Target, a STAS domain-containing protein from Oscillospiraceae: MINVELDSKKKAVKVTASGMLKADEVNSYLNELQEIVKKIDPSQYALIIDAREQKAIAPDALPCLEKALKLYTEIPFAKRFSVVLESAVAMQQVKRVGKDEVDQFIMVTSVEEVYKNL

Starting nanobody: DVQLVESGGGLVQPGGSLRLSCAYSGSTYGIALLDWYRQAPGKERELVAGIKTDLLTGADSTNYADSVKGRFTISRDSAKNTVYLQMNSLKPEDTAVYYCNAFKFLYVSLRNYWGQGTQVTVSS

Folding the sequences together gives this model.
């Protein structure tokens, strides 16, 4: 499951993902994200992705998730956060995976930590 | 979730060899790194060797810590869902608990899975 919501008070676009993600869920979410972005100035908003409960992807979702990752960096958000379960080892692992788009994300271990970095 | 079980540790003399195995199972799609780490008493856990898989192409590549290059070889048998670490020319400084790690890259969701560890002791 993947949901997106706009928090105009906190100037945040919040994405929550859990369980296994399938291609149709990702595509539907991407359409909703783009509709939200049309209603705001993204340069005044943070993107927050909390996917700590996401455990898997279906193989057919991989192209949609590549598209999503590019979209997150093409939309000119003020800052991009990923809420992760562990950050120290994961930072070195992300560098070895070599996805340049992920380097634009600030990794945090709680939502409270996001607000400290706004 | 991913389950990892290490085996093959033990006591060996300097200059000896061991082969570690890591059987991985469960929800394994999305694993981008299959790694061996080690932790000696009083030290931080360190990367020893790893296999990187490009999720789009399926291509594998390997890397090694400088301290083990030429002595250790990481390999994978995909049919058995098993990663191996062949350790040759063992030294007392290789003494550590060795951990298998799987890193799922789920496109900004990042998940680490750790095995229980297997002890390697190199002592005369």
């Amino acid at each position: 499951m993947i949901n997106v919501e706009l928090d105009s008070k906190k100037k945040a676009v919040k994405v929550t993902a859990s369980g296994m993600l399938k291609a149709d869920e990702v595509n539907s979410y991407l359409n909703e994200l783009q509709e939200i972005v049309k209603k705001i100035d993204p340069s005044q908003y943070a993107l927050i992705i909390d996917a700590r409960e996401q455990k898997a992807i279906a193989p057919d979702a991989l192209p949609c998730l590549e598209k999503a990752l590019k979209l997150y960096t093409e939309i000119p958000f003020a800052k991009r956060f990923s809420v992760v379960l562990e950050s120290a080892v994961a930072m070195q692992q992300v560098k070895r995976v070599g996805k340049d788009e992920v380097d634009q994300f600030i990794m945090v271990t709680s939502v409270e930590e996001v607000y400290k970095n706004l | 979730d991913v389950q990892l079980v290490e085996s093959g540790g033990g006591l060996v003399q300097p200059g000896g060899s061991l082969r570690l195995s890591c059987a991985y199972s469960g929800s394994t799609y999305g694993i981008a790194l299959l790694d061996w780490y080690r932790q000696a008493p009083g030290k931080e856990r360190e990367l020893v060797a790893g296999i990187k898989t490009d999720l789009l192409t399926g291509a594998d590549s390997t890397n090694y810590a400088d301290s083990v290059k030429g002595r250790f070889t990481i390999s994978r048998d995909s049919a058995k869902n098993t990663v191996y670490l062949q350790m040759n020319s063992l030294k007392p400084e290789d003494t550590a608990v060795y951990y298998c790690n799987a890193f799922k890259f789920l496109y900004v969701s990042l998940r680490n899975y750790w095995g229980q560890g297997t002890q390697v002791t190199v002592s005369s």

The site includes a helical stretch of the target from Pro59 to Tyr72, another around Gln93, Arg96 and Val97, hydrophobic strand residues such as Ile49, and the Gln54–Ile57 loop. Numbering is sequential along each chain, with no antibody scheme. No experiment stands behind these structures or binding outcomes; all are predictions. Each step edits the best design so far and is compared with it.

Problem. How does binding shift, if at all, with binder lysine 52 to glutamine and tyrosine 107 to aspartate?

Solution. Predicted binding shifts sharply downward. Lys52 in CDR2 had hydrogen-bonded to the target's Arg96 backbone, while Tyr107 in CDR3 lay against target Leu62, Leu65 and Leu69 and bonded to Glu66. The variant cannot be placed reliably. Aspartate plausibly suits neither those leucines nor the acidic glutamate, though either edit could be responsible.

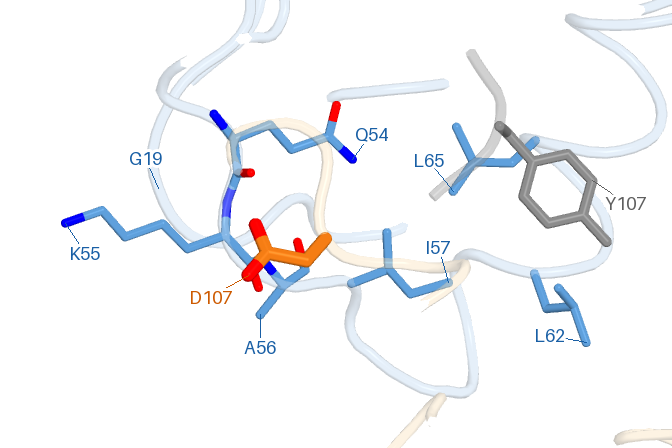
Tyrosine 107 to aspartate, overlaid on the earlier pose near target Ile57, Leu62 and Leu65, with the old side chain gray, the new orange and target residues blue. Only one of the repeated predictions is pictured each time, with dashes for its possible hydrogen bonds; the text counts only contacts that most of the models share.

Problem. Do tyrosine 29 to tryptophan, leucine 56 to valine and asparagine 112 to leucine weaken binding?

Solution. Yes, greatly, in the prediction. In CDR1, Trp29 keeps target Ile57 and Pro59 and adds Leu62, but CDR2's Val56 loses Leu62 and only grazes Glu66. In CDR3, Leu112 trades a hydrogen bond to target Gln93 for contact with Glu86, Val89 and Ala90. The added packing apparently fails to offset the losses.

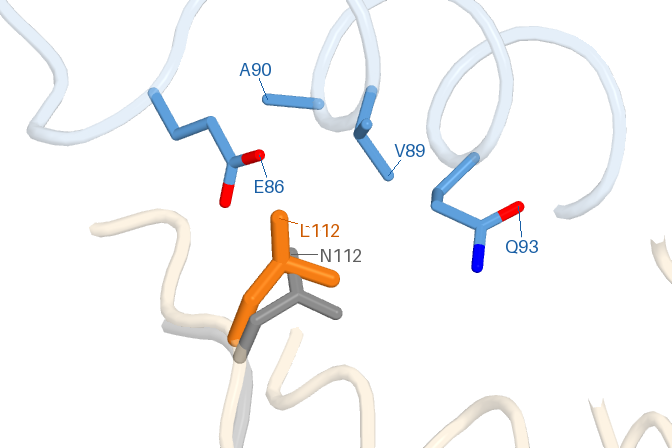
Asparagine 112 to leucine, with target Glu86, Val89, Ala90 and Gln93.

Problem. Do isoleucine 51 to aspartate, leucine 56 to tyrosine and tyrosine 107 to arginine weaken or strengthen the association?

Solution. They are predicted to weaken it greatly. Binder position 51 in CDR2 only brushes the target either way, and Tyr56 finds no lasting partner. Arg107 keeps target Leu69 and forms a salt bridge with Glu101, but leaves Leu62, Leu65 and Glu66. An ion pair seems a poor substitute for that packing.

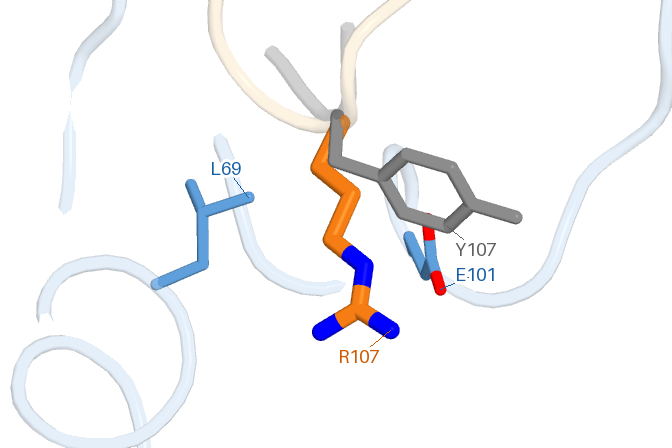
Tyrosine 107 to arginine, with target Leu69 and Glu101 and the old binder overlaid on the new pose.

Problem. What happens to binding with tyrosine 107 to leucine and serine 109 to glycine?

Solution. Computed binding falls steeply. Leu107 moves from the helix to the target's Tyr29, Ile49 and Gln54. Gly109, also in CDR3, loses serine's contacts with target Ala51 and Gln54, and binder Leu106 loses its backbone bond to Gln54. The loop appears to reseat, suggesting that hydrophobicity alone cannot replace the tyrosine.

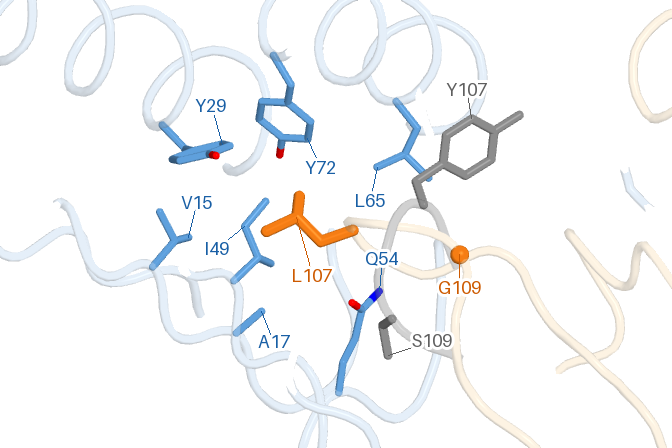
Tyrosine 107 to leucine and serine 109 to glycine, with target Tyr29, Ile49 and Gln54.

Problem. Do leucine 106 to phenylalanine and serine 109 to leucine weaken binding?

Solution. Yes, the predicted loss is large. Leu106 had lain along target Gln54 through Ile57; phenylalanine touches only the ends of that stretch and loses the backbone bond. Leu109 reaches target Leu65 but gives up serine's bond to the Ala51 backbone. The combined bulk may crowd CDR3 against the target's loop.

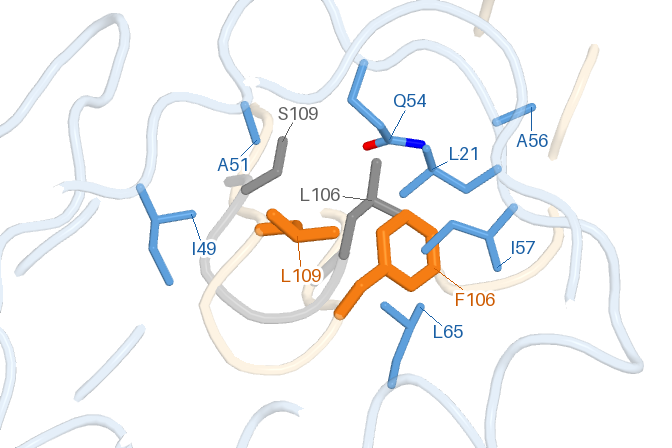
Leucine 106 to phenylalanine and serine 109 to leucine, with target Ala51, Gln54, Ile57 and Leu65.

Problem. Is the association weaker or stronger with leucine 56 to tyrosine, phenylalanine 105 to isoleucine and serine 109 to histidine?

Solution. It is modelled as much weaker. Tyr56 abandons target Leu62 and Glu66, and CDR3's Ile105 keeps Val97 and Val102 but loses Lys99. His109 bonds to target Gln54 instead of Ala51. Binder Tyr29 and Lys104 also lose partners, so the disturbance seems widespread.

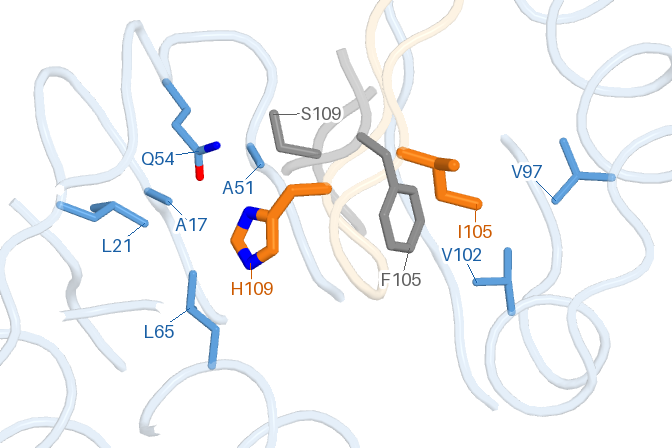
Serine 109 to histidine and phenylalanine 105 to isoleucine, with target Ala51, Gln54, Val97 and Val102.

Problem. How does binding shift, if at all, with isoleucine 51 to leucine, serine 109 to glycine and arginine 111 to isoleucine?

Solution. It shifts upward in the prediction, and this becomes the best design so far. Leu51 still just brushes target Arg96. Gly109 bonds through its backbone to target Gln54. Ile111 in CDR3 gives up arginine's bonds to the target's Arg52 and Gln54 backbones but still rests on Lys55. Removing a positive charge beside that lysine may help, though no edit is isolated. Glycine also featured in step 4, so its value may depend on its neighbors.

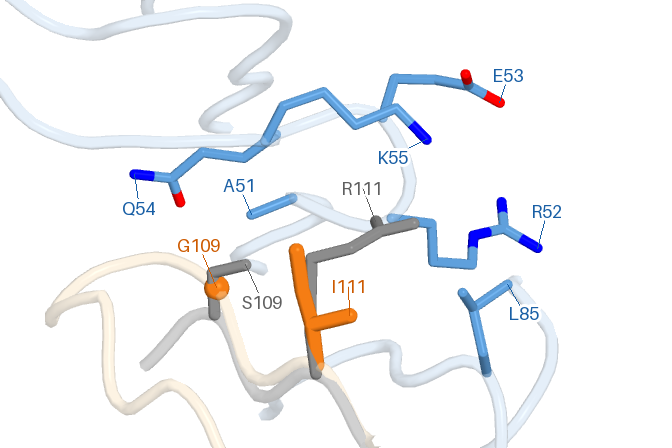
Arginine 111 to isoleucine and serine 109 to glycine, with target Arg52, Gln54 and Lys55.

Problem. With Leu51, Gly109 and Ile111 carried forward, do glycine 50 to leucine, leucine 56 to serine and asparagine 112 to glutamine weaken binding?

Solution. Yes, predicted binding drops severely, and no dependable pose emerges. Gly50 in CDR2 had grazed target Arg96, Leu56 had touched Leu62 and Glu66, and Asn112 had bonded to Gln93. Leucine may not fit where glycine sat, but the cause is unresolved.

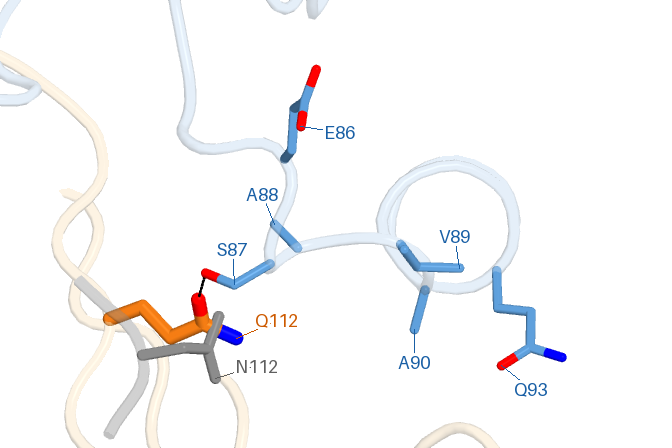
Asparagine 112 to glutamine, with target Glu86, Val89 and Gln93.

Problem. Do leucine 106 to arginine and tyrosine 107 to phenylalanine weaken or strengthen the association?

Solution. They weaken it drastically in the model, leaving the binder's position uncertain. Arginine brings positive charge where leucine lay against target Lys55 and Ile57. Phenylalanine lacks the hydroxyl suited to bonding with target Glu66. Either change could matter.

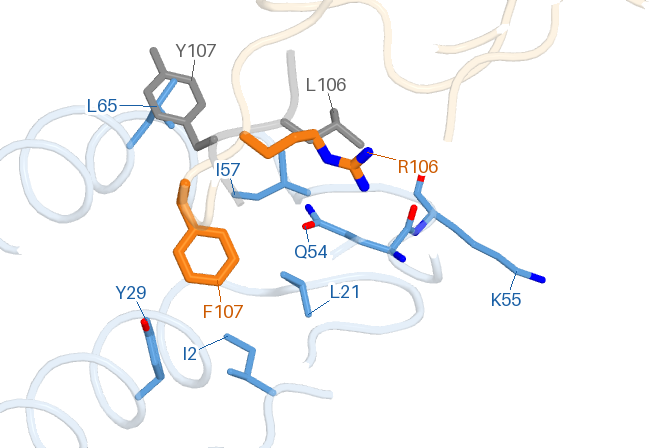
Tyrosine 107 to phenylalanine and leucine 106 to arginine, with target Gln54, Lys55, Ile57 and Leu65.

Problem. Which way does binding move, if at all, with leucine 106 to phenylalanine and glycine 109 to serine?

Solution. It is computed to move far downward. Ser109 still bonds to target Gln54, but Phe106 slides toward Leu65 and loses its own backbone bond to Gln54. Binder Tyr107 loses its bond to target Glu66. Together with step 5, this suggests that a ring at 106 disturbs the loop's alignment.

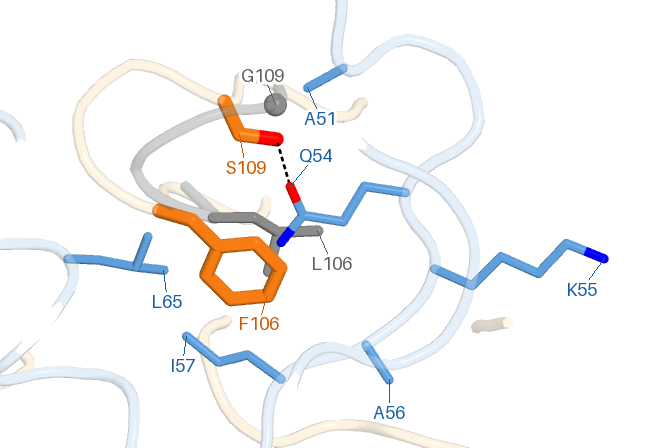
Leucine 106 to phenylalanine and glycine 109 to serine, with target Gln54, Ala56, Ile57 and Leu65.

Problem. Do tyrosine 29 to leucine and leucine 56 to arginine weaken binding?

Solution. Yes, the expected loss is large. Leu29 keeps target Ile57 and Pro59. Arg56 gives up Leu62 and forms a salt bridge with target Glu66, but also approaches the positive Lys99, while binder Tyr107 loses target Leu69. Repulsion and lost packing may outweigh the bridge.

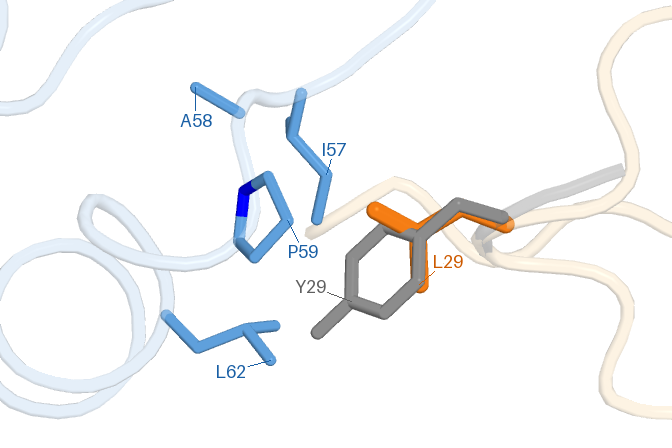
Tyrosine 29 to leucine, with target Ile57, Pro59 and Leu62.

Problem. Is the association weaker or stronger with leucine 56 to valine and valine 108 to leucine?

Solution. It is predicted to be stronger, making this the best design so far. Val56 now only skims target Leu62. In CDR3, Val108 had touched target Ile2, Ala17, Leu21, Ile49 and Ala51; leucine retains just the isoleucines. The contacts do not explain the gain, though leucine may fit these hydrophobic strands better. Val56 also appeared in step 2, so it is no guarantee of improvement.

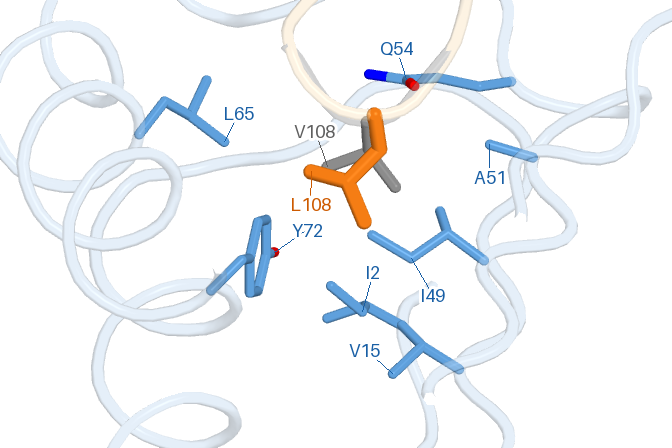
Valine 108 to leucine, with target Ile2, Ile49 and Ala51.

Problem. With Val56 and Leu108 also carried forward, how does binding shift with leucine 55 to lysine, valine 56 to leucine and asparagine 101 to glycine?

Solution. Predicted binding shifts sharply downward, with no trustworthy pose. Binder positions 55 and 56 in CDR2 had only skimmed target Leu62, and earlier best designs carried Leu56. Suspicion therefore falls on the new charge at 55, or on CDR3 losing Asn101's bond to target Gln93.

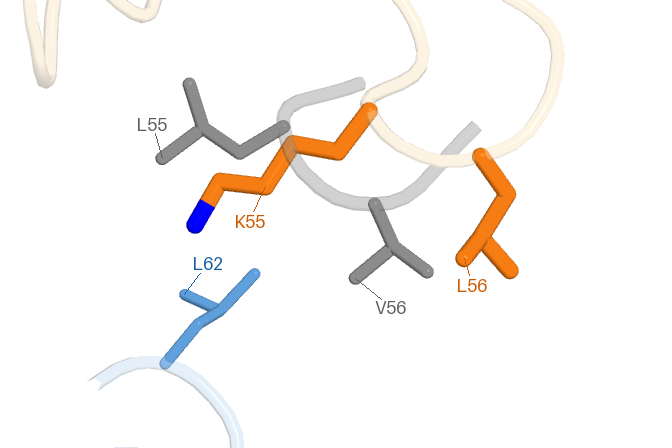
Leucine 55 to lysine and valine 56 to leucine, overlaid on the earlier pose beside target Leu62.

Problem. Do leucine 33 to tyrosine, lysine 52 to valine and phenylalanine 105 to valine weaken binding?

Solution. Yes, severely in the prediction, and the complex cannot be modelled with confidence. All three original residues, including CDR1's Leu33, had rested on target Val97. Valine cannot reproduce Lys52's bonds to the target's Arg96 and Val97 backbones, and offers less surface than Phe105. Reshaping this whole cluster probably spoils its fit.

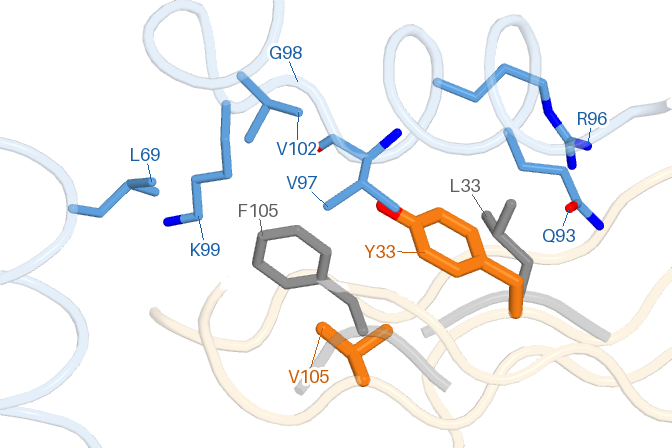
Leucine 33 to tyrosine and phenylalanine 105 to valine, overlaid on the earlier pose near target Arg96, Val97 and Val102.

Problem. Do tyrosine 29 to methionine, lysine 52 to glutamate and glycine 109 to tryptophan weaken or strengthen the association?

Solution. They are computed to weaken it greatly. Met29 loses target Ile57. Glu52 loses lysine's backbone bonds, as expected when an acceptor replaces a donor. Trp109 spreads across target Ala17, Ile49, Ala51, Ile57 and Leu65 but lacks glycine's bond to Gln54. Its bulk may displace the loop, since binder Lys104 also loses its bond to target Lys55.

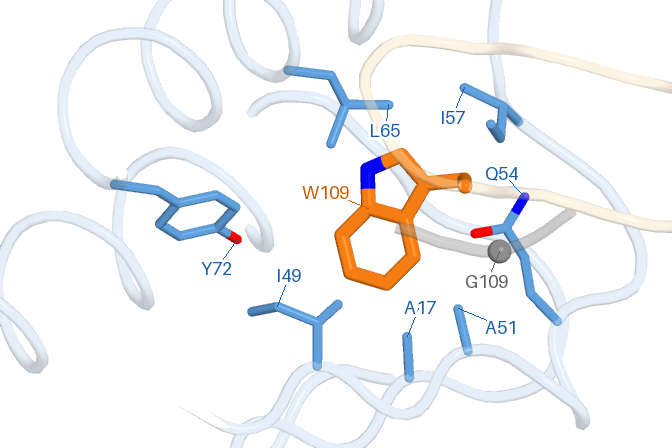
Glycine 109 to tryptophan, with target Ala17, Ile49, Ala51, Ile57 and Leu65.

Problem. What happens to binding with leucine 33 to phenylalanine and tyrosine 107 to alanine?

Solution. Modelled binding falls steeply. Phe33 preserves leucine's contacts with target Gln93, Arg96 and Val97. Ala107 keeps only target Leu65, losing Ile57, Leu62, Leu69 and the Glu66 bond. The missing ring and hydroxyl are the likelier cause.

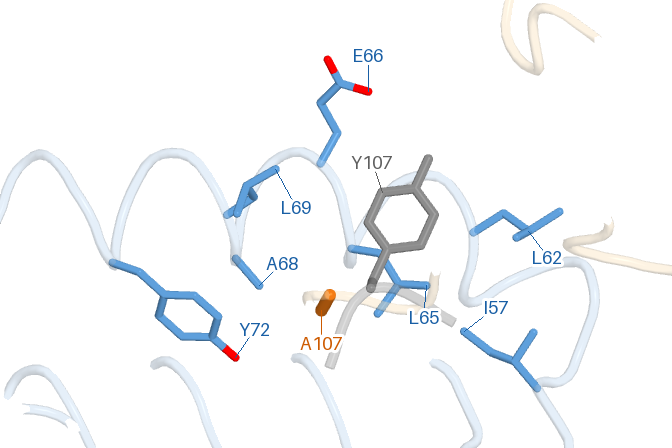
Tyrosine 107 to alanine, with target Ile57, Leu62, Leu65, Glu66 and Leu69.

Problem. Do leucine 106 to glycine and leucine 108 to methionine weaken binding?

Solution. Yes, the predicted drop is large, and no reliable placement remains. Glycine removes the side chain lying along target Gln54 through Ile57 and may loosen CDR3. Methionine could still suit target Ile2 and Ile49, but its separate effect is unknown.

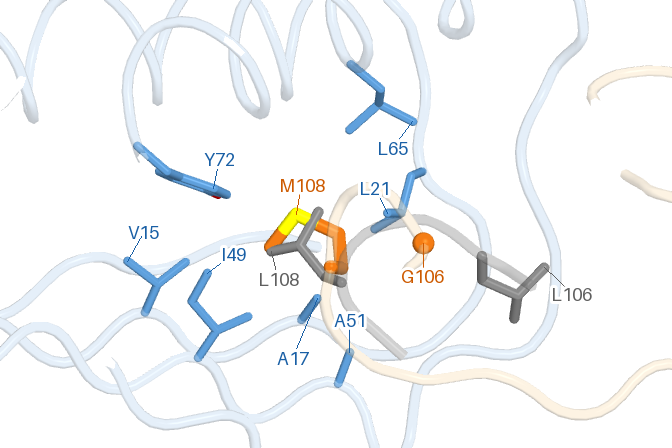
Leucine 108 to methionine and leucine 106 to glycine, with target Val15, Ile49 and Leu65.

Problem. Is the association weaker or stronger with leucine 55 to isoleucine, phenylalanine 103 to glutamine and asparagine 112 to serine?

Solution. It is predicted to be much weaker. Ile55 skims target Leu62 as leucine did. In CDR3, polar Gln103 keeps target Gln93 but loses Val94 and Val97, while the shorter Ser112 loses both Glu86 and the Gln93 bond. Both losses plausibly loosen the hold on this helix.

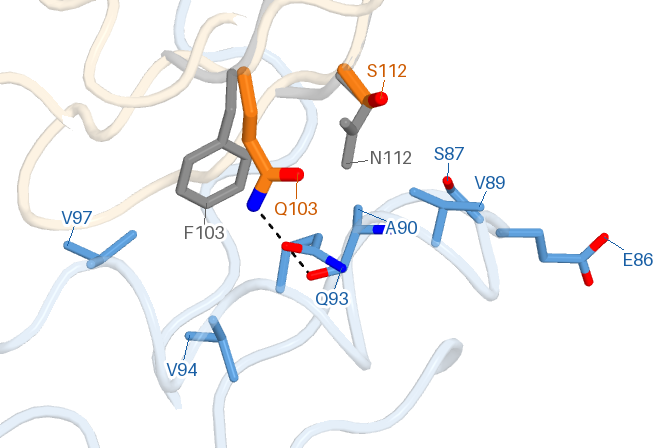
Phenylalanine 103 to glutamine and asparagine 112 to serine, with target Glu86, Gln93, Val94 and Val97.

The best design overall comes from step 12 and has a confidently modelled interface. Its predicted binding improves on the start through isoleucine 51 to leucine, leucine 56 to valine, valine 108 to leucine, serine 109 to glycine and arginine 111 to isoleucine.

Final nanobody: DVQLVESGGGLVQPGGSLRLSCAYSGSTYGIALLDWYRQAPGKERELVAGLKTDLVTGADSTNYADSVKGRFTISRDSAKNTVYLQMNSLKPEDTAVYYCNAFKFLYLGLINYWGQGTQVTVSS

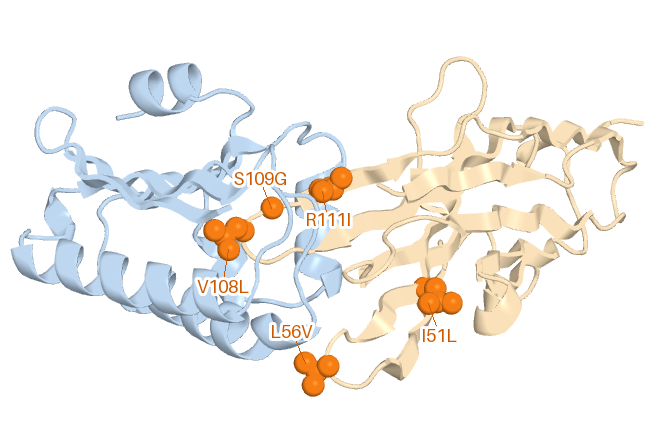
The final complex, with the target pale blue, the binder pale orange and side chains that differ from the start as orange spheres.

Because edits came in groups, preferences at single positions remain inferences. The predictions favor a largely hydrophobic CDR3: tyrosine at 107 to cover the target's helical leucines and bond to Glu66, leucine at 106 along the Gln54–Ile57 loop, and leucine at 108 against Ile2 and Ile49. Glycine at 109 and isoleucine at 111 suit this arrangement.

At the target's other helix, they favor keeping binder Leu33, Phe103 and Phe105 around Val97, Lys52 as a donor to the backbone, and Asn101 and Asn112 bonded to Gln93. Binder Asp35's salt bridge to target Arg96 and Leu110's packing on Val94 and Met107 persist but go untested. The predictions argue against replacing binder Leu106 or Tyr107, putting bulk at 109, placing large or polar residues at 56, and trading hydrophobic packing for a salt bridge.